The target was a bacterial DUF1971 domain-containing protein, possibly one domain of a longer chain. Its binding site spanned strands, neighbouring loops and a short helix, and its partner was a 64-residue minibinder.

Target sequence: MKILPLNVTAYKQTPVFTENTIPAGMLHHHTTKKDSWGKICVQSGQLRYHILTDPSEEHVITPDNPGIIEPQTPHKVESMGSVEFFVEFYH

Starting binder: SALARVADFIYRFMWENLDNSGVEEFRREFERRVKSLSEKDKKIARAIFRQAMRFFKEQAERNQ

In silico complex, binder last:
């Protein structure tokens, strides 16, 4: 999983989602727009984060271990029990 | 689920930079999509939508 480039800045964030309100695209397969990075920020609990490239990657996202979404990168998440999270957008 | 699909609609719009007309389109489309949800799920979807609208309004104010 890559880190955020040093030259991007946060500009927006999503509402807080829970295990019951995870966006459907994030559960199955989602590809982001170009020139935008996402940071998956878990407030409580855990998410399993899949980067659906070749080879694929799998990470556990926690409050201390955020997920990084690269532009135009297919990905999905699943809850590992109760969770609260949001996504920050960078450009 | 239907709720997860409405949450996904909101999430996809959050990736966009919206001007005033884009925010109005987002609101109109949300109202169309929320109609099919149960009353319990409408309540949840509207709470999420209010958070999203707040962020769009705050973003628009910074860009002016």
């Amino acid at each position: 999983m890559k880190i955020l480039p040093l030259n991007v800045t946060a500009y927006k964030q999503t509402p807080v989602f829970t295990e019951n309100t995870i966006p459907a695209g994030m559960l199955h397969h989602h590809t982001t727009k170009k020139d935008s990075w996402g940071k998956i920020c878990v407030q409580s609990g855990q998410l399993r984060y899949h980067i659906l490239t070749d080879p694929s990657e799998e990470h556990v996202i926690t409050p201390d271990n955020p997920g990084i979404i690269e532009p135009q990168t297919p990905h999905k998440v699943e809850s590992m029990g109760s969770v609260e999270f949001f996504v920050e957008f960078y450009h | 689920s239907a709720l997860a699909r409405v949450a996904d609609f909101i999430y996809r719009f959050m990736w966009e930079n919206l001007d005033n007309s884009g925010v109005e389109e987002f609101r109109r489309e949300f109202e169309r999509r929320v109609k099919s949800l149960s009353e319990k799920d409408k309540k949840i979807a509207r709470a999420i939508f209010r958070q999203a609208m707040r962020f769009f309004k705050e973003q628009a104010e910074r860009n002016q």

All structures and binding effects described here were computed, not measured. Each step mutated the incumbent, the best design up to that point, and was judged against it.

## Step 1: A4G and R12A

With A4G and R12A, predicted engagement with the target faded, and both were dropped. In the binder's first helix, A4 had rested on target A24, sharing a backbone hydrogen bond, while R12 had hydrogen-bonded to target H30. The variant could not be placed reliably, so any explanation was tentative: glycine may have loosened the helix, or arginine's contact may have been missed.

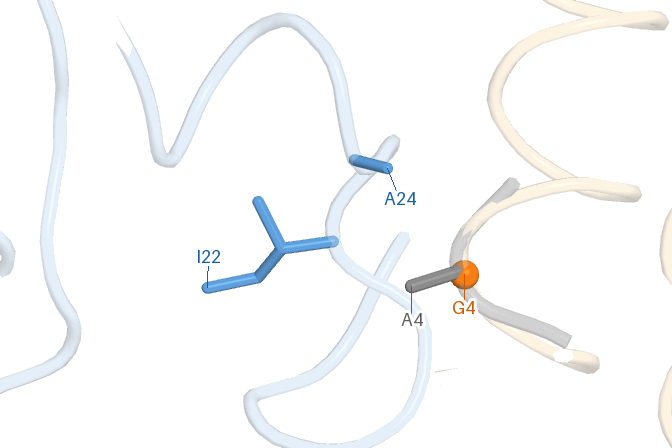
A4G near target I22 and A24, with the old side chain gray, the new one orange and target residues blue. These views use one predicted model apiece and draw its polar contacts as dashes; a bond that most other predictions lack is treated as absent in the text.

## Step 2: W15E

W15E was expected to raise affinity greatly and was carried forward. The tryptophan had lain against target T32, K33, S36, W37 and F89. Glutamate still touched K33 and F89 and added a hydrogen bond to target H30. A smaller, acidic side chain probably suited the neighbouring histidine and lysine better.

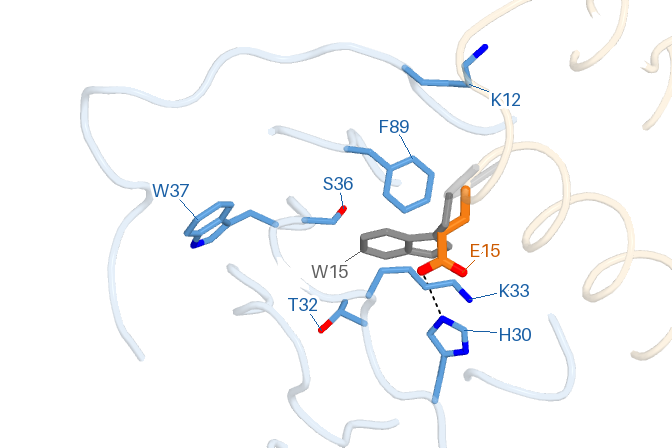
W15E with target H30, K33, W37 and F89.

## Step 3: Y11Q and I48L

The predicted binding outlook for Y11Q with I48L was strongly negative, and neither was kept. Binder Y11 had nestled among target T14, F17, P23, M26, H30, V87 and F89, whereas glutamine reached only P23 and M26. In the third helix, leucine retained isoleucine's contacts with target P15 and T21 and added F17. Emptying a largely hydrophobic pocket seemed the likelier cause, though the mutations were not separated.

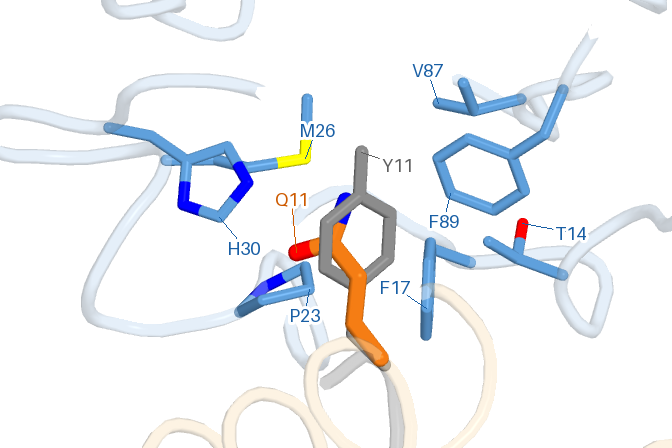
Y11Q with target F17, P23, M26 and F89.

## Step 4: A7I and F55L

In the model, A7I with F55L strengthened the interface, and both entered the incumbent. Binder A7 had touched only target P23, while isoleucine also reached F17 and T21. Binder F55 had merely grazed target Q13, while leucine settled against Q13, T14 and P15. Fuller packing from either helix could have explained the gain.

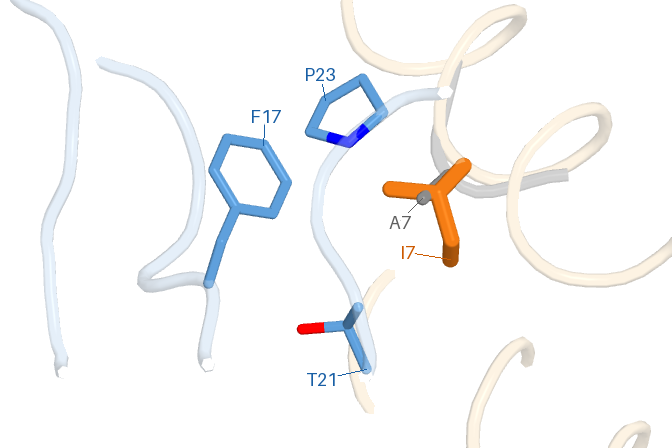
A7I with target F17, T21 and P23.

## Step 5: L18M

After L18M, the binder was predicted to grip about as tightly as the incumbent, which stayed. This loop residue kept its contact with target Y11 and extended to H91, but extra nonpolar reach apparently offered little.

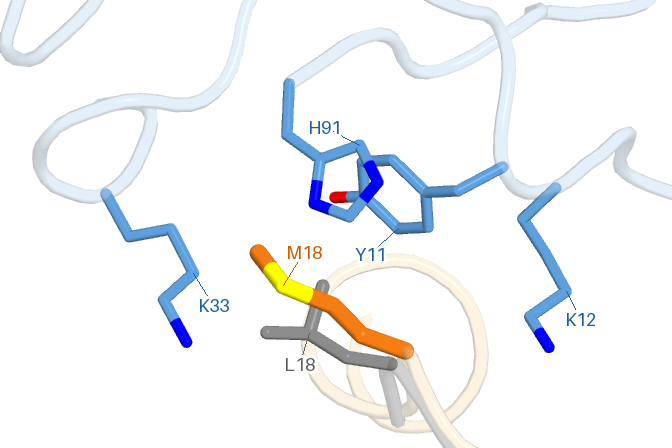
L18M with target Y11 and H91.

## Step 6: I7M

Computed binding after I7M was on par with the incumbent's, so isoleucine remained. Both side chains covered target F17, T21 and P23, suggesting that this patch accepted different hydrophobic shapes.

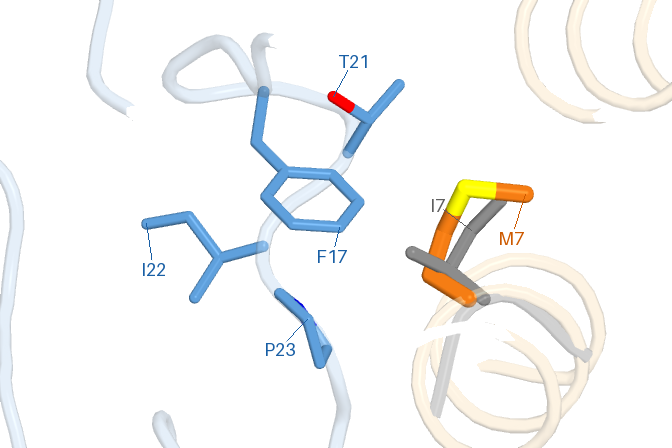
I7M with target F17, T21 and P23.

## Step 7: L18E

L18E intensified predicted engagement and was adopted. Where leucine had touched only target Y11, glutamate also lay against target H91, hydrogen-bonded to it and formed a salt bridge with K33. Nearby, binder E15 gained a hydrogen bond to the target K33 backbone, as did binder N17 to target K12. This polar edge may have preferred a charged side chain to a hydrophobic one.

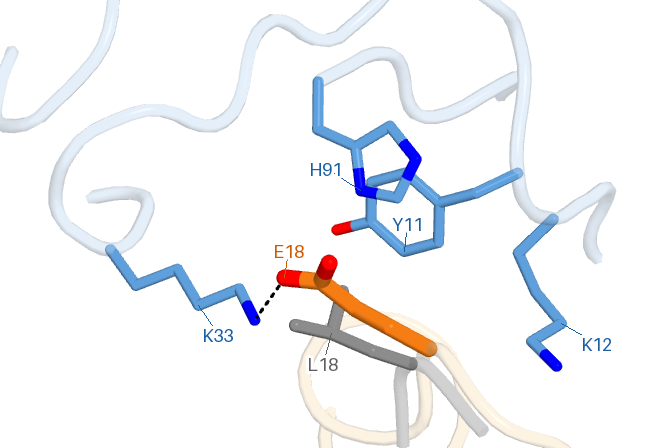
L18E with target Y11, K33 and H91.

## Step 8: E18K and F56L

E18K with F56L was expected to leave affinity intact, and the incumbent stood. Lysine stayed against target Y11 and H91 but lost glutamate's salt bridge and hydrogen bond. Leucine, like phenylalanine before it, touched target K12. Unless F56L compensated, the salt bridge was probably dispensable.

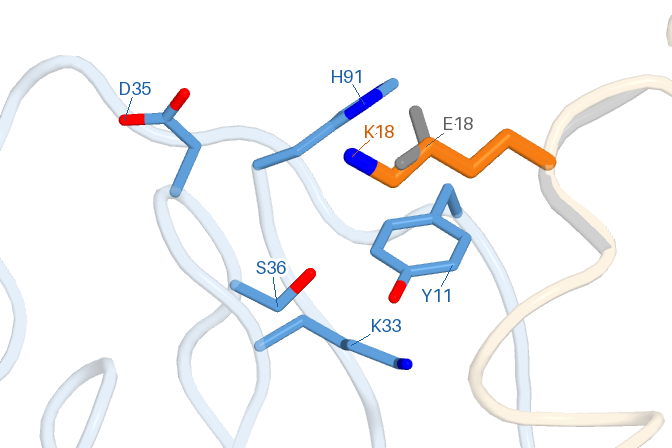
E18K with target Y11, K33 and H91.

## Step 9: N17Y and I48Y

For N17Y with I48Y, the computed outlook was much poorer, and both were discarded. Binder Y17 kept asparagine's backbone hydrogen bond to target K12 but lost the side-chain bond. Binder Y48 spread beyond target P15 and T21 onto V16 and F17, hydrogen-bonding to T21 and the V16 backbone. Contacts around binder M14 and E15 also shifted, so either bulky ring may have disturbed the fit.

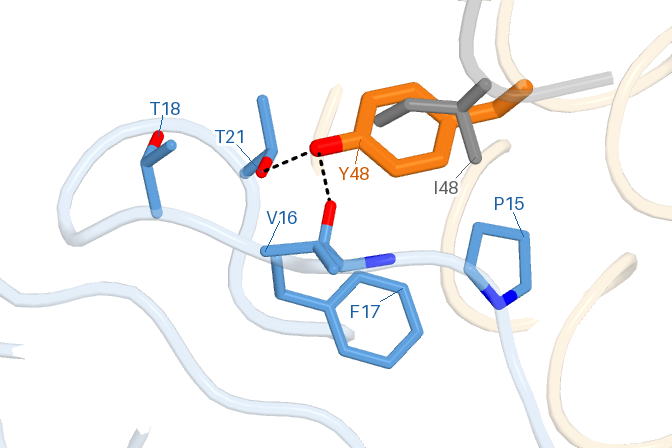
I48Y with target P15, V16, F17 and T21.

## Step 10: I7L

I7L left the modelled interface about as strong as before and was not adopted. Leucine held target T21 and P23 but lost F17, suggesting that this position did not need to reach that ring.

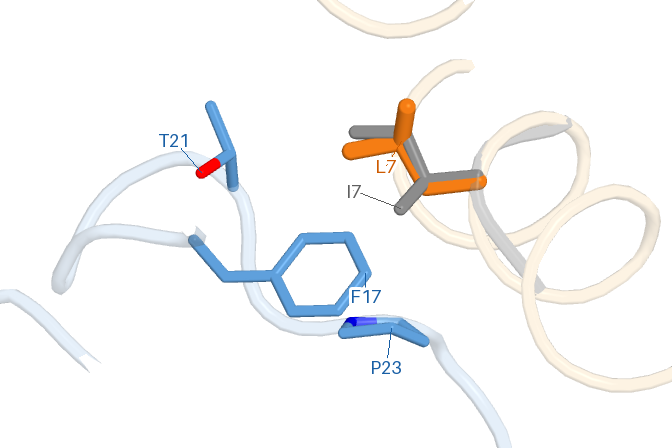
I7L with target F17, T21 and P23.

## Step 11: Y11A and I48W

With Y11A and I48W, the predicted grip was far looser, and neither was retained. Alanine only brushed target P23, vacating the pocket that tyrosine had filled. Tryptophan kept target P15 and T21, adding F17 and a hydrogen bond to the V16 backbone. The lost tyrosine was again a plausible cause, but again position 48 had changed too.

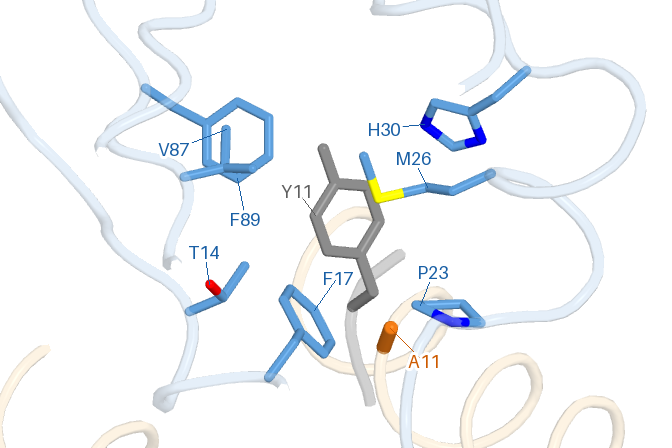
Y11A with target F17, P23, M26 and F89.

## Step 12: I48R

Predicted binding after I48R was worse than the incumbent's, so isoleucine stayed. Arginine preserved the packing against target P15 and T21 and added a hydrogen bond to the V16 backbone, while binder N17 lost its side-chain bond to target K12. A compact hydrophobic residue probably fitted here better than a long, charged one.

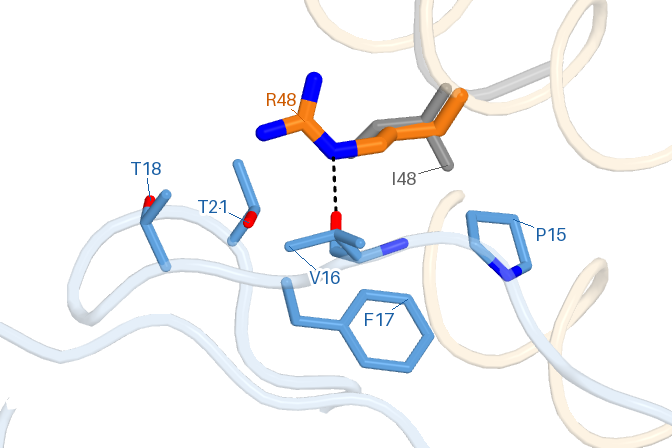
I48R with target P15, V16 and T21.

## Step 13: E16D

Under E16D, predicted engagement remained steady, and the incumbent was unchanged. Both acids only skimmed target K33, so shortening the side chain probably had little to disrupt.

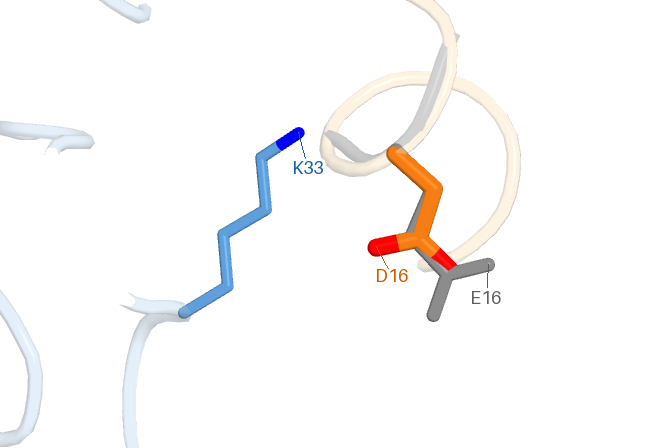
E16D with target K33.

## Step 14: D8M

D8M was expected to preserve affinity and was not carried forward. Aspartate had touched target P23 and A24 and hydrogen-bonded to the G25 backbone. Methionine traded that bond for added packing against target G25 and H30, while binder Y11 lost touch with H30. The changes may have cancelled out.

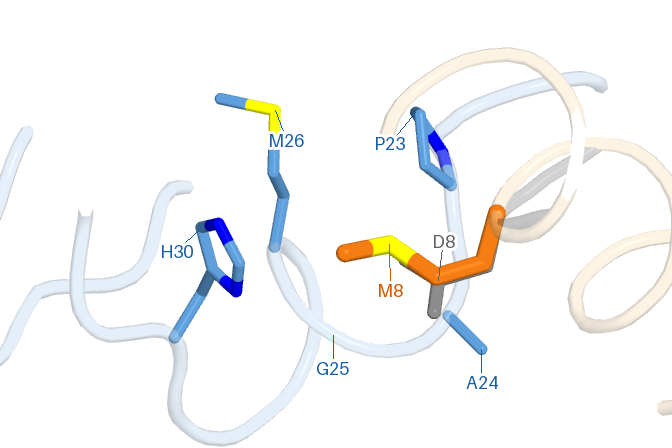
D8M with target P23, A24, G25 and H30.

## Step 15: N17G

The modelled binding outlook for N17G was negative, and asparagine stayed. Glycine kept the backbone hydrogen bond to target K12 but could not supply the side-chain bond, and binder E15 lost contact with target Y11 and T32. The missing bond or a floppier loop could have been responsible.

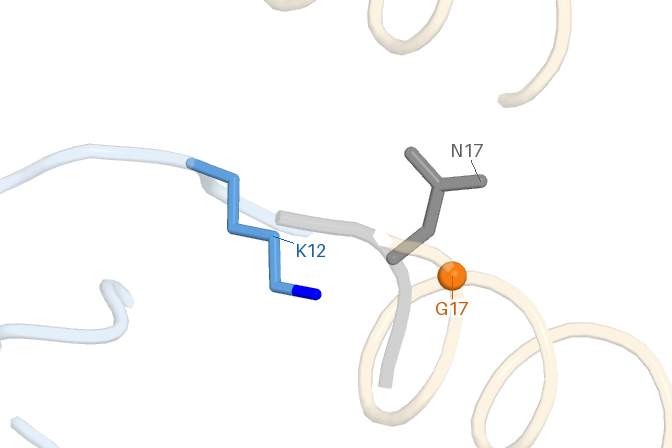
N17G with target K12.

## Step 16: M14W and Q51Y

In the model, M14W with Q51Y greatly weakened the interface, and both were rejected. Methionine had lain across target K12, T14 and P15. Tryptophan instead lay on Q13 and T14, with hydrogen bonds to K12 and Q13. At binder position 51, tyrosine touched target P15 and V16 but lost glutamine's hydrogen bond to the V16 backbone. Crowding, that lost bond, or both may have contributed.

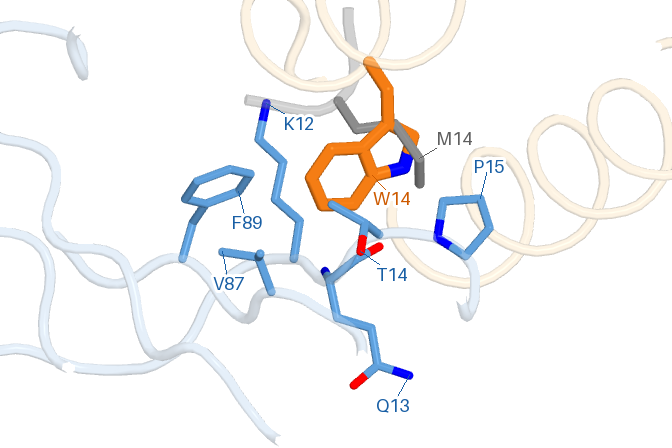
M14W with target K12, Q13, T14 and P15.

## The resulting design

The best design carried A7I, W15E, L18E and F55L, and its predicted binding was far better than that of the start, with a confidently modelled interface.

Final binder: SALARVIDFIYRFMEENEDNSGVEEFRREFERRVKSLSEKDKKIARAIFRQAMRLFKEQAERNQ

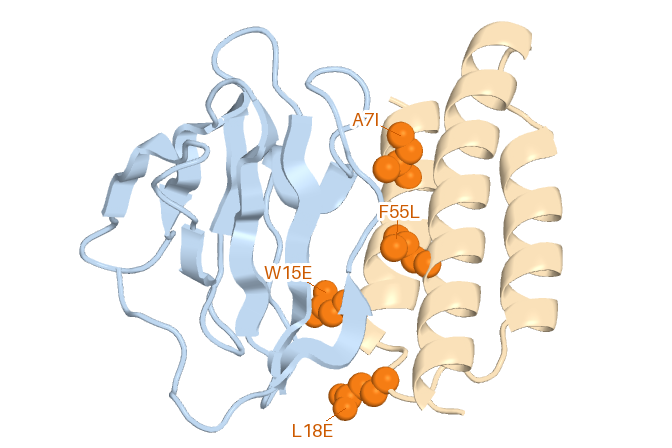
The final complex, with the target pale blue, the binder pale orange and side chains that differ from the start as orange spheres.

The predictions favored a hydrophobic centre. The binder's aromatic Y11 filled the pocket around target F17, M26 and F89, while medium-sized nonpolar side chains at binder positions 7, 14, 48 and 55 covered the loop bearing target P15 and P23. At the rim, they favored polar binder residues: glutamate at 15 facing target H30, asparagine at 17 bonding to target K12, and glutamate, or perhaps lysine, at 18. Binder positions 7, 8 and 16 tolerated some variation.

The predictions argued against arginine at binder position 48 and glycine at 17. Less directly, paired mutations warned against removing binder Y11, trimming A4 and R12 together, or placing large aromatics at 14, 17, 48 and 51, even where these added contacts.